A nanobody against a Paracoccaceae SH3b domain

The starting design is a nanobody that sits against an SH3b domain-containing protein from Paracoccaceae, touching it with both framework and CDR residues. Nothing here is measured in a lab: structures and outcomes alike are computed.

Target: MRPHFAALLALMIATGCSAGSGAVVKGAGPDDLLKLREGPGLDRKIIIGLPDGTRLTRQNCVTTNGKVWCKVFLTDKPGVSGYVSADYLAHR

Starting nanobody: QVQLQESGGGLVQPGGSLRLSCAASGSTIKDYWMGWYRQPPGKQREWVATIFFLDFTLYADSVKGRFAISRDNAKNTVYLQMNDLKPEDTAVYYCNARNEDHRSWGQGTQVTVSS

Co-folded model of the target and the binder:
């Protein structure tokens, strides 16, 4: 048993995404869509575009090039998952 | 690229139903994420429903269970079946076609639900 790794794991968990599982797309506006992507980053392939009001279940988040990206799945269609910019997520 | 024409709006009593149609020309709708949005009086345009590839659909919470989006690729037309209409559903309804590169809006069709 390695207690040093347990301490680091707890710290990493504490610095990760702290929001609850429920989120909604907000701030994209009627003329734009939040892109659901295969990975974190604007260069990653777009799966679909999500309108404001789409319900998501948020998982872990990572920071890439100063932007926070969260792994999510569609609450109403859990088999559809990917990464979105956290800038457009609101707590539900 | 794609041009959109809505129809089917009108005046209806609460609890009633309407079916909106969105006829597309200039491109096939199968290449687009097709959606319905609405603009209530004095409010911003808001999302209603979207149909994606392979007829995967999503709905705004306010219409879930009452509205159904569908499409007929042979007629190049998208539909919005609206059931159990409420006064708060009163709005101009817009059809939208969107992909990575392009977006297009229809002219809108008025739906008025009056008690």
């Amino acid at each position: 048993m390695r207690p040093h790794f347990a301490a680091l794991l707890a710290l990493m968990i504490a610095t990760g995404c702290s929001a609850g599982s429920g989120a909604v797309v907000k701030g994209a506006g009627p003329d734009d869509l939040l892109k659901l992507r295969e990975g974190p980053g604007l260069d990653r392939k777009i799966i679909i575009g999500l309108p404001d009001g789409t319900r998501l279940t948020r998982q872990n988040c990572v920071t890439t090039n100063g932007k926070v990206w969260c792994k999510v799945f569609l609450t109403d269609k859990p088999g559809v998952s990917g990464y979105v910019s956290a800038d457009y997520l609101a707590h539900r | 690229q794609v041009q959109l024409q809505e129809s089917g709006g009108g005046l209806v009593q609460p609890g009633g139903s309407l079916r909106l149609s969105c006829a597309a020309s200039g491109s096939t709708i199968k290449d687009y994420w097709m959606g319905w949005y609405r603009q209530p009086p004095g409010k911003q345009r808001e999302w209603v429903a979207t149909i994606f590839f392979l007829d995967f659909t999503l709905y705004a919470d306010s219409v879930k269970g009452r509205f159904a989006i569908s499409r007929d690729n042979a007629k190049n037309t998208v539909y919005l079946q609206m059931n159990d209409l409420k006064p708060e559903d009163t709005a101009v309804y817009y059809c939208n076609a969107r992909n990575e590169d392009h977006r297009s809006w229809g002219q809108g069709t008025q739906v008025t639900v009056s008690s």

Numbering is sequential along each chain, and residues are the nanobody's unless marked as the target's. Trp33 and Phe52 lie against the target strand around Ile48, while Phe56 and Leu58 meet target Leu74. In CDR3, Arg98 faces target Asp31 and Asp32. Each mutant is compared with the parent sequence, meaning the best design so far.

The first mutant combines Trp33 to Leu, Thr50 to Val, Thr57 to Ile and Arg98 to Met. Trp33 rests on target Leu33, Ile48 and Gly49, Arg98 forms a salt bridge with target Asp32, and the threonines only graze the target. With these changes, predicted affinity falls sharply. No reliable pose emerges. Losing the broad tryptophan ring may matter, but no change is isolated.

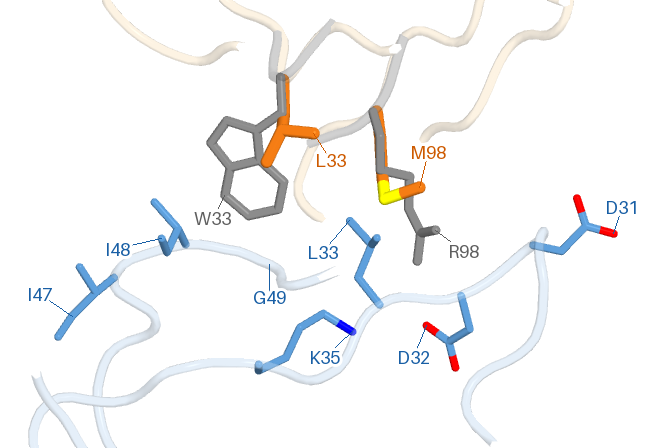
Trp33 to Leu and Arg98 to Met, overlaid on the parent's pose near target Asp32, Leu33 and Ile48, with old side chains gray, new ones orange and target residues blue. Throughout, dashed lines are the polar contacts of just the one model drawn; some don't hold up in repeat predictions, and the text doesn't count them.

Phe53 to Pro alters a CDR2 residue with no steady target contact. It probably improves binding, by prediction, and is carried forward. Proline makes no steady contact either, so contacts do not explain the gain; it may stiffen the loop.

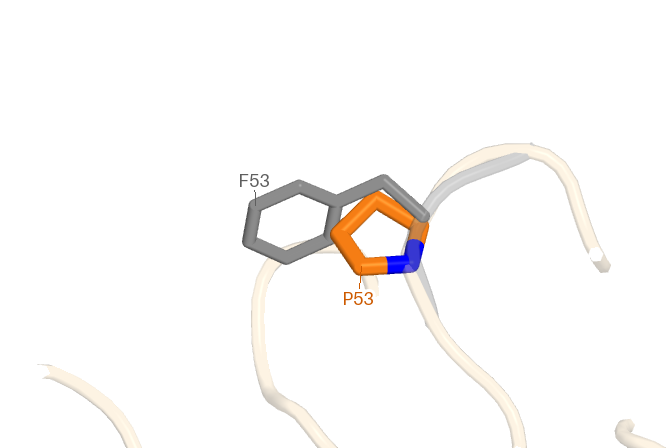
Phe53 to Pro, with no target residue close enough to draw.

Leu58 to Phe replaces a side chain resting on target Leu74. Predicted affinity goes down steeply. The complex has no dependable pose, perhaps because a rigid ring fits poorly where the branched leucine sat.

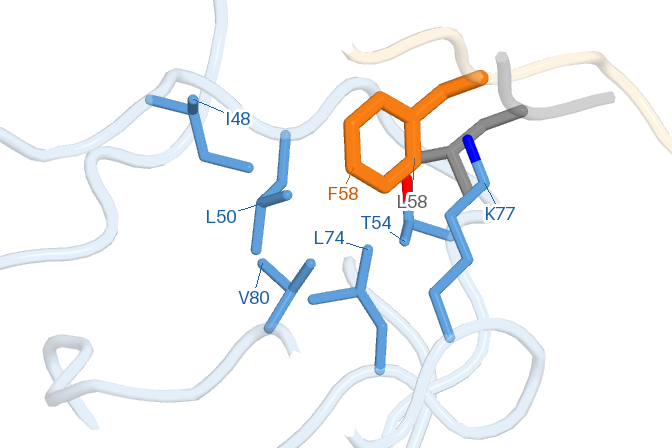
Leu58 to Phe near target Thr54, Leu74 and Lys77.

Phe56 to Asp removes a ring lying against target Leu74, Lys77 and Val80. This mutant is predicted to bind far less well than the parent sequence, and its placement is uncertain. Despite the nearby lysine, a carboxylate probably suits this largely nonpolar patch poorly.

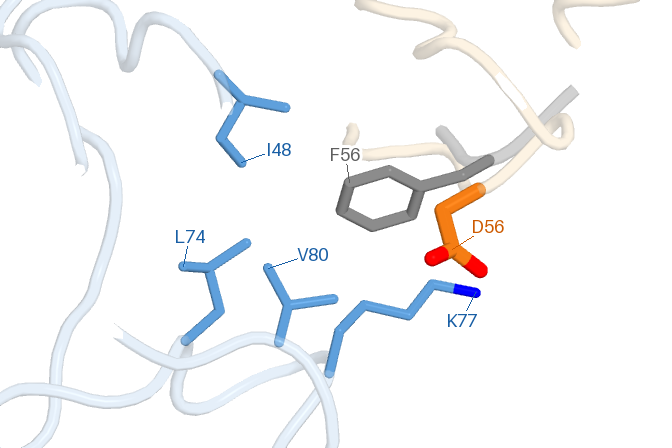
Phe56 to Asp near target Leu74, Lys77 and Val80.

Next come Ile29 to Val, Arg98 to Asp, Asp101 to Arg and Arg103 to Lys. Ile29 and Asp101 have no steady contacts, while both arginines hydrogen-bond to the backbone of target Asp31. The set yields a looser predicted binder. Lys103 keeps its hydrogen bond, but Asp98 touches only target Leu33, and Tyr37 and Trp105 leave target Pro30. An acid beside the target's two aspartates may be unfavorable, though Arg45 gains a salt bridge to target Asp31.

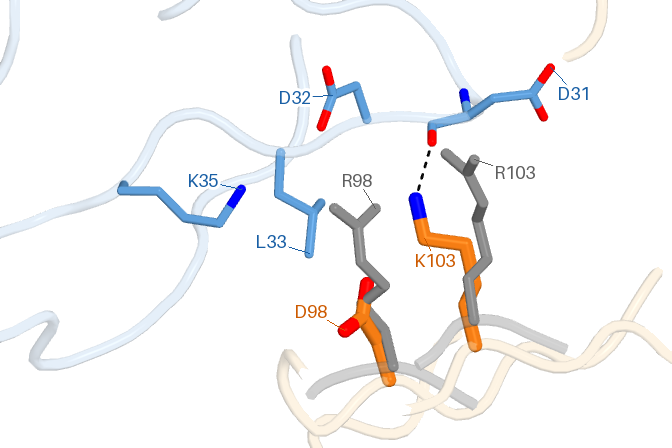
Arg98 to Asp and Arg103 to Lys near target Asp31, Asp32 and Leu33.

Phe52 to Tyr adds a hydroxyl to the CDR2 ring lying on target Ile48. The predicted outcome is a gain of affinity, and the change joins the parent sequence. Tyrosine keeps that contact and hydrogen-bonds to the backbone of target Gly49, which probably anchors the ring to the strand.

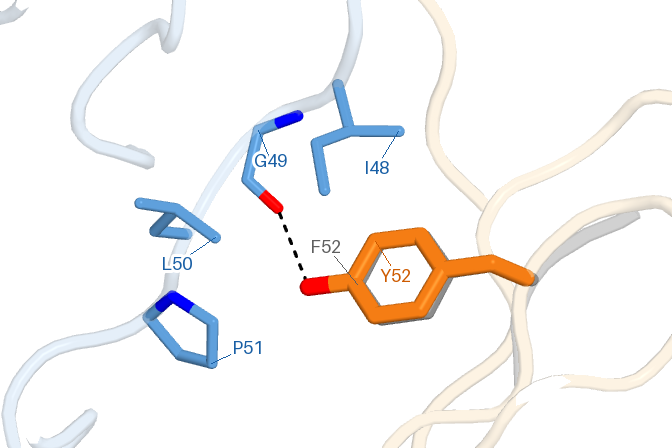
Phe52 to Tyr near target Ile48 and Gly49.

Another mutant carries Trp33 to Arg, Tyr52 to Phe, Phe56 to Leu and Arg98 to Tyr. All three original rings touch target Ile48, and Arg98 pairs with target Asp32. With these changes, computed affinity drops a long way, and no convincing pose remains. Removing the helpful hydroxyl and putting a charge against nonpolar residues could both contribute.

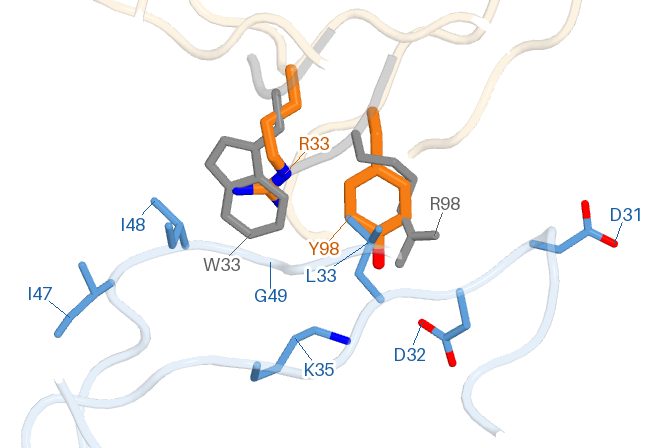
Trp33 to Arg and Arg98 to Tyr near target Asp32, Leu33 and Ile48.

Ile29 to Val, now alone, shortens a CDR1 residue with no steady target contact. It is expected to make little difference to binding and is not kept. Valine also stays clear of the target, so it probably did not drive the earlier loss.

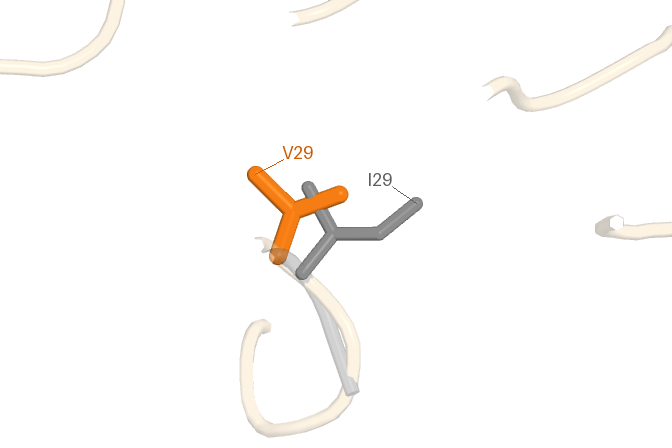
Ile29 to Val, with no target residue within drawing range.

Tyr52 to Gln replaces the ring that touches target Ile48 and bonds to target Gly49. Predicted affinity goes down heavily, with no trustworthy pose. Glutamine can form hydrogen bonds too, so the aromatic surface is probably what is missed.

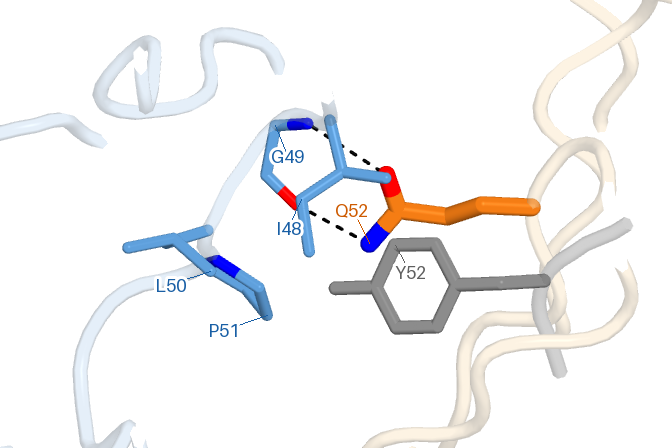
Tyr52 to Gln near target Ile48 and Gly49.

Phe56 to Trp enlarges the ring against target Ile48, Leu74, Lys77 and Val80. In the prediction, this mutant roughly matches the parent sequence, which stays. Tryptophan reaches the same residues, while Tyr37 and Trp105 lose touch with target Pro30. Extra bulk seems tolerated but unrewarded.

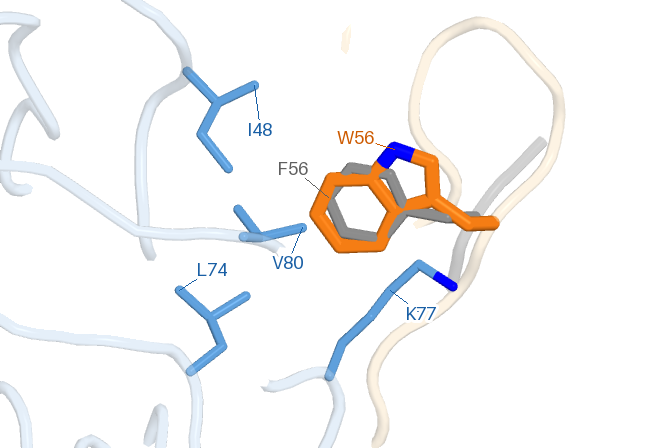
Phe56 to Trp near target Ile48, Leu74, Lys77 and Val80.

Leu58 to Asp puts an acid where leucine meets target Leu74. It yields a much looser predicted binder without a settled pose. The charge likely spoils a nonpolar contact, and target Asp76 may repel it.

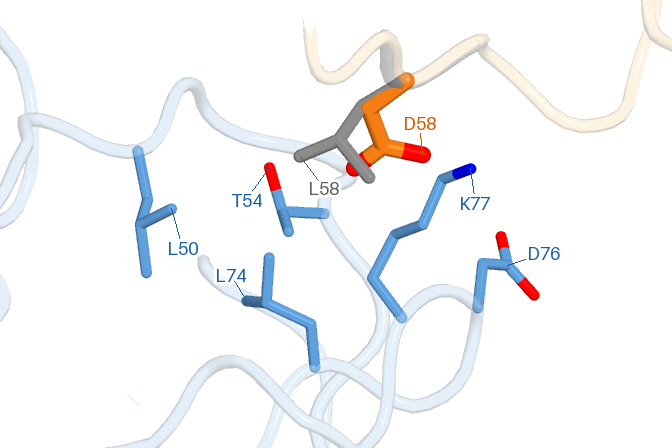
Leu58 to Asp, overlaid on the parent's pose near target Leu74 and Asp76.

Tyr52 to Lys swaps the ring at target Ile48 and Gly49 for a flexible, charged chain. The predicted outcome is a large loss of affinity, with no credible pose. Like glutamine, lysine presumably lacks the flat face this strand favors.

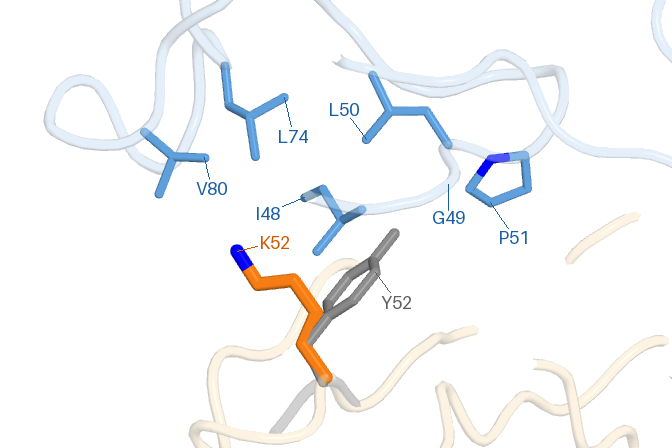
Tyr52 to Lys, overlaid on the parent's pose near target Ile48, Gly49 and Pro51.

Thr50 to Leu, Tyr52 to Pro, Thr57 to Asn and Arg98 to Thr come together. The threonines brush target Pro51 and Lys77, while Tyr52 and Arg98 hydrogen-bond to the target backbone. With this set, modelled affinity falls greatly. Leu50 now rests on target Pro51, but both backbone bonds and the salt bridge to target Asp32 vanish, as does Trp105's bond to target Asp31. Those losses plausibly outweigh the added packing.

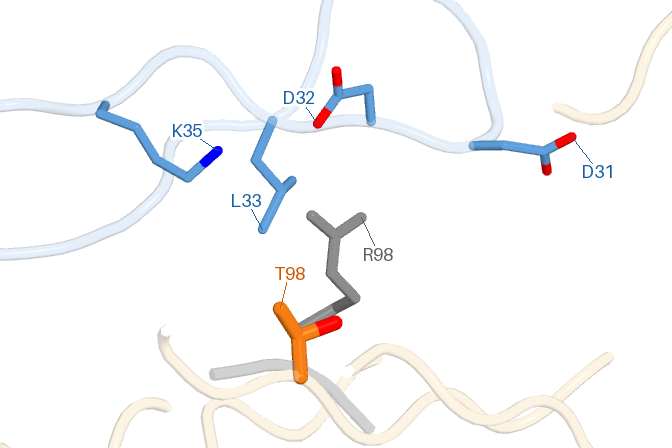
Arg98 to Thr near target Asp31, Asp32 and Leu33.

The next mutant has Thr50 to Leu, Tyr52 to Leu, Leu58 to Tyr and Glu100 to Asp. The old residues touch target Pro51, Ile48, Leu74 and Ile46, respectively. The combination probably impairs binding severely, as computed, and leaves the pose unresolved. It disturbs two positions already seen to be sensitive, 52 and 58.

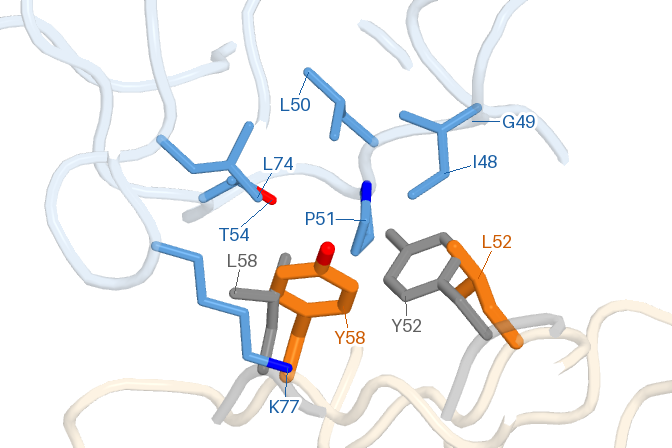
Tyr52 to Leu and Leu58 to Tyr near target Ile48, Gly49 and Leu74.

Leu58 to Tyr alone alters the contact with target Leu74. Predicted affinity goes down markedly. Yet tyrosine touches target Thr54, Leu74, Asp76 and Lys77 and hydrogen-bonds to the backbone of target Arg55. These contacts do not explain the loss, though the phenylalanine result also suggests that rings fit badly here.

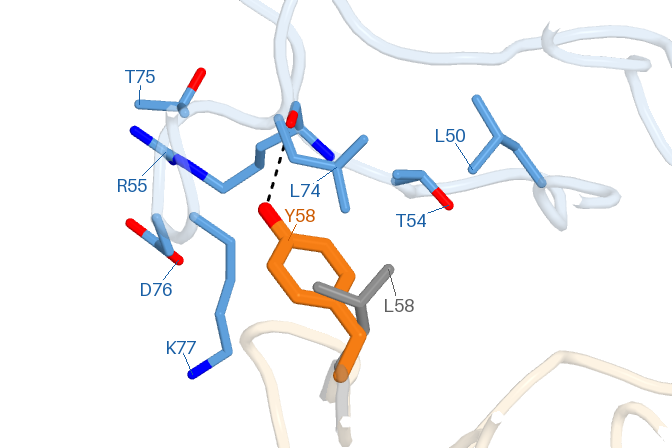
Leu58 to Tyr near target Thr54, Arg55, Leu74 and Asp76.

Tyr52 to Leu, Leu58 to Phe, Arg98 to Lys and Arg103 to Ile alter contacts with target Ile48, Leu74, Asp32 and Asp31, respectively. The mutant is predicted to fall far short of the parent sequence and has no clear pose. Phe58 was damaging alone and could suffice to explain this.

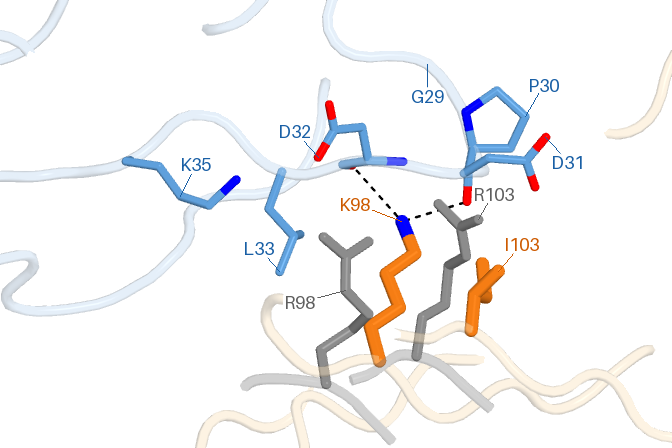
Arg98 to Lys and Arg103 to Ile near target Asp31 and Asp32.

Thr50 to Ser, Leu58 to Phe, Arg98 to Gln and Arg103 to Tyr affect the light touch on target Pro51, the contact with target Leu74 and both arginines at target Asp31. They yield a far looser predicted binder. Phe58 and Tyr103 make no steady contact, and Gln98 meets only target Leu33. Arg45 gains a salt bridge to target Asp31, but Phe58 and the loss of CDR3's positive charges probably cost more.

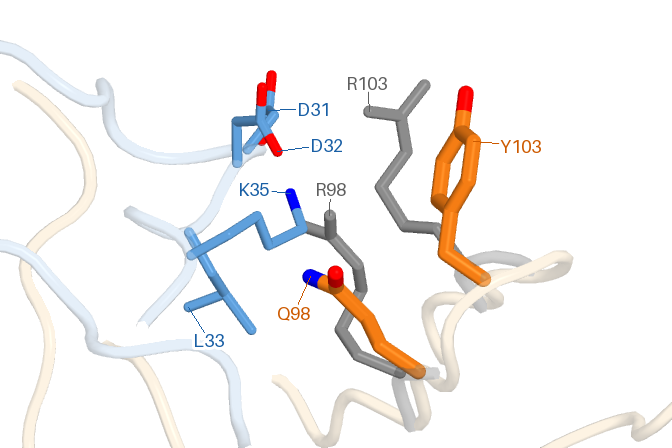
Arg98 to Gln and Arg103 to Tyr near target Asp31, Asp32 and Leu33.

Thr28 to Ser, Phe56 to Leu, Arg98 to Phe and Arg103 to Lys form another set. Thr28 has no steady contact, Phe56 covers the patch around target Val80, and the arginines engage the target's acidic loop. The predicted outcome is a gain of affinity, and all four are kept. Leu56 retains target Lys77 and Val80, and Phe98 lies against target Asp31 and Leu33. Lys103 keeps the backbone bond and takes over the salt bridge to target Asp32. Dividing packing and charge between two residues may help, though no single change can be credited.

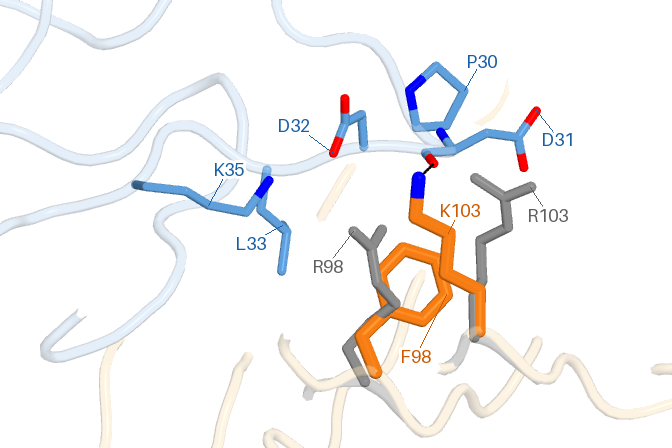
Arg98 to Phe and Arg103 to Lys near target Asp31, Asp32 and Leu33.

This mutant is the best overall, with a confidently modelled interface and far better predicted binding than the start. It carries Ser28, Tyr52, Pro53, Leu56, Phe98 and Lys103.

Final nanobody: QVQLQESGGGLVQPGGSLRLSCAASGSSIKDYWMGWYRQPPGKQREWVATIYPLDLTLYADSVKGRFAISRDNAKNTVYLQMNDLKPEDTAVYYCNAFNEDHKSWGQGTQVTVSS

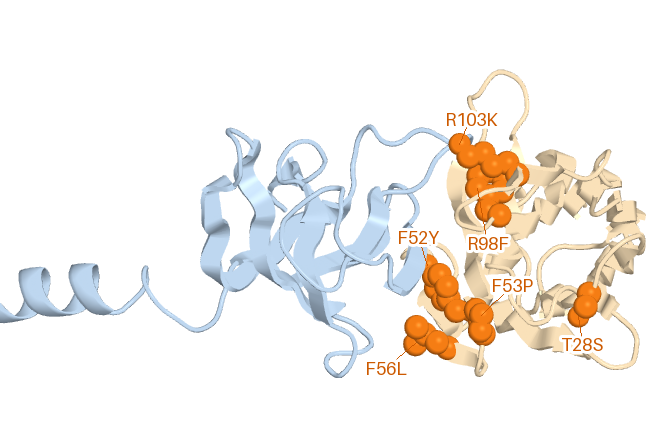
The final complex, target pale blue and nanobody pale orange, with side chains that differ from the start as orange spheres.

The predictions favor tyrosine at 52, covering target Ile48 and bonding to the backbone of target Gly49, with proline beside it at 53. They favor leucine at 58 against target Leu74 and a hydrophobic side chain at 56. Trp33 seems worth keeping, although it was never changed alone. At the target's acidic loop, they favor a positive charge reaching Asp32, supplied either by Arg98 or by Lys103 alongside Phe98. Framework residues complete the interface, notably Trp47 on target Pro51, Trp105 at target Asp31, and the salt bridges from Asp61 and Lys64 to target Arg55 and Asp76. The predictions argue against acids at 56 and 58, rings at 58, nonaromatic residues at 52 and, less certainly, an acid at 98.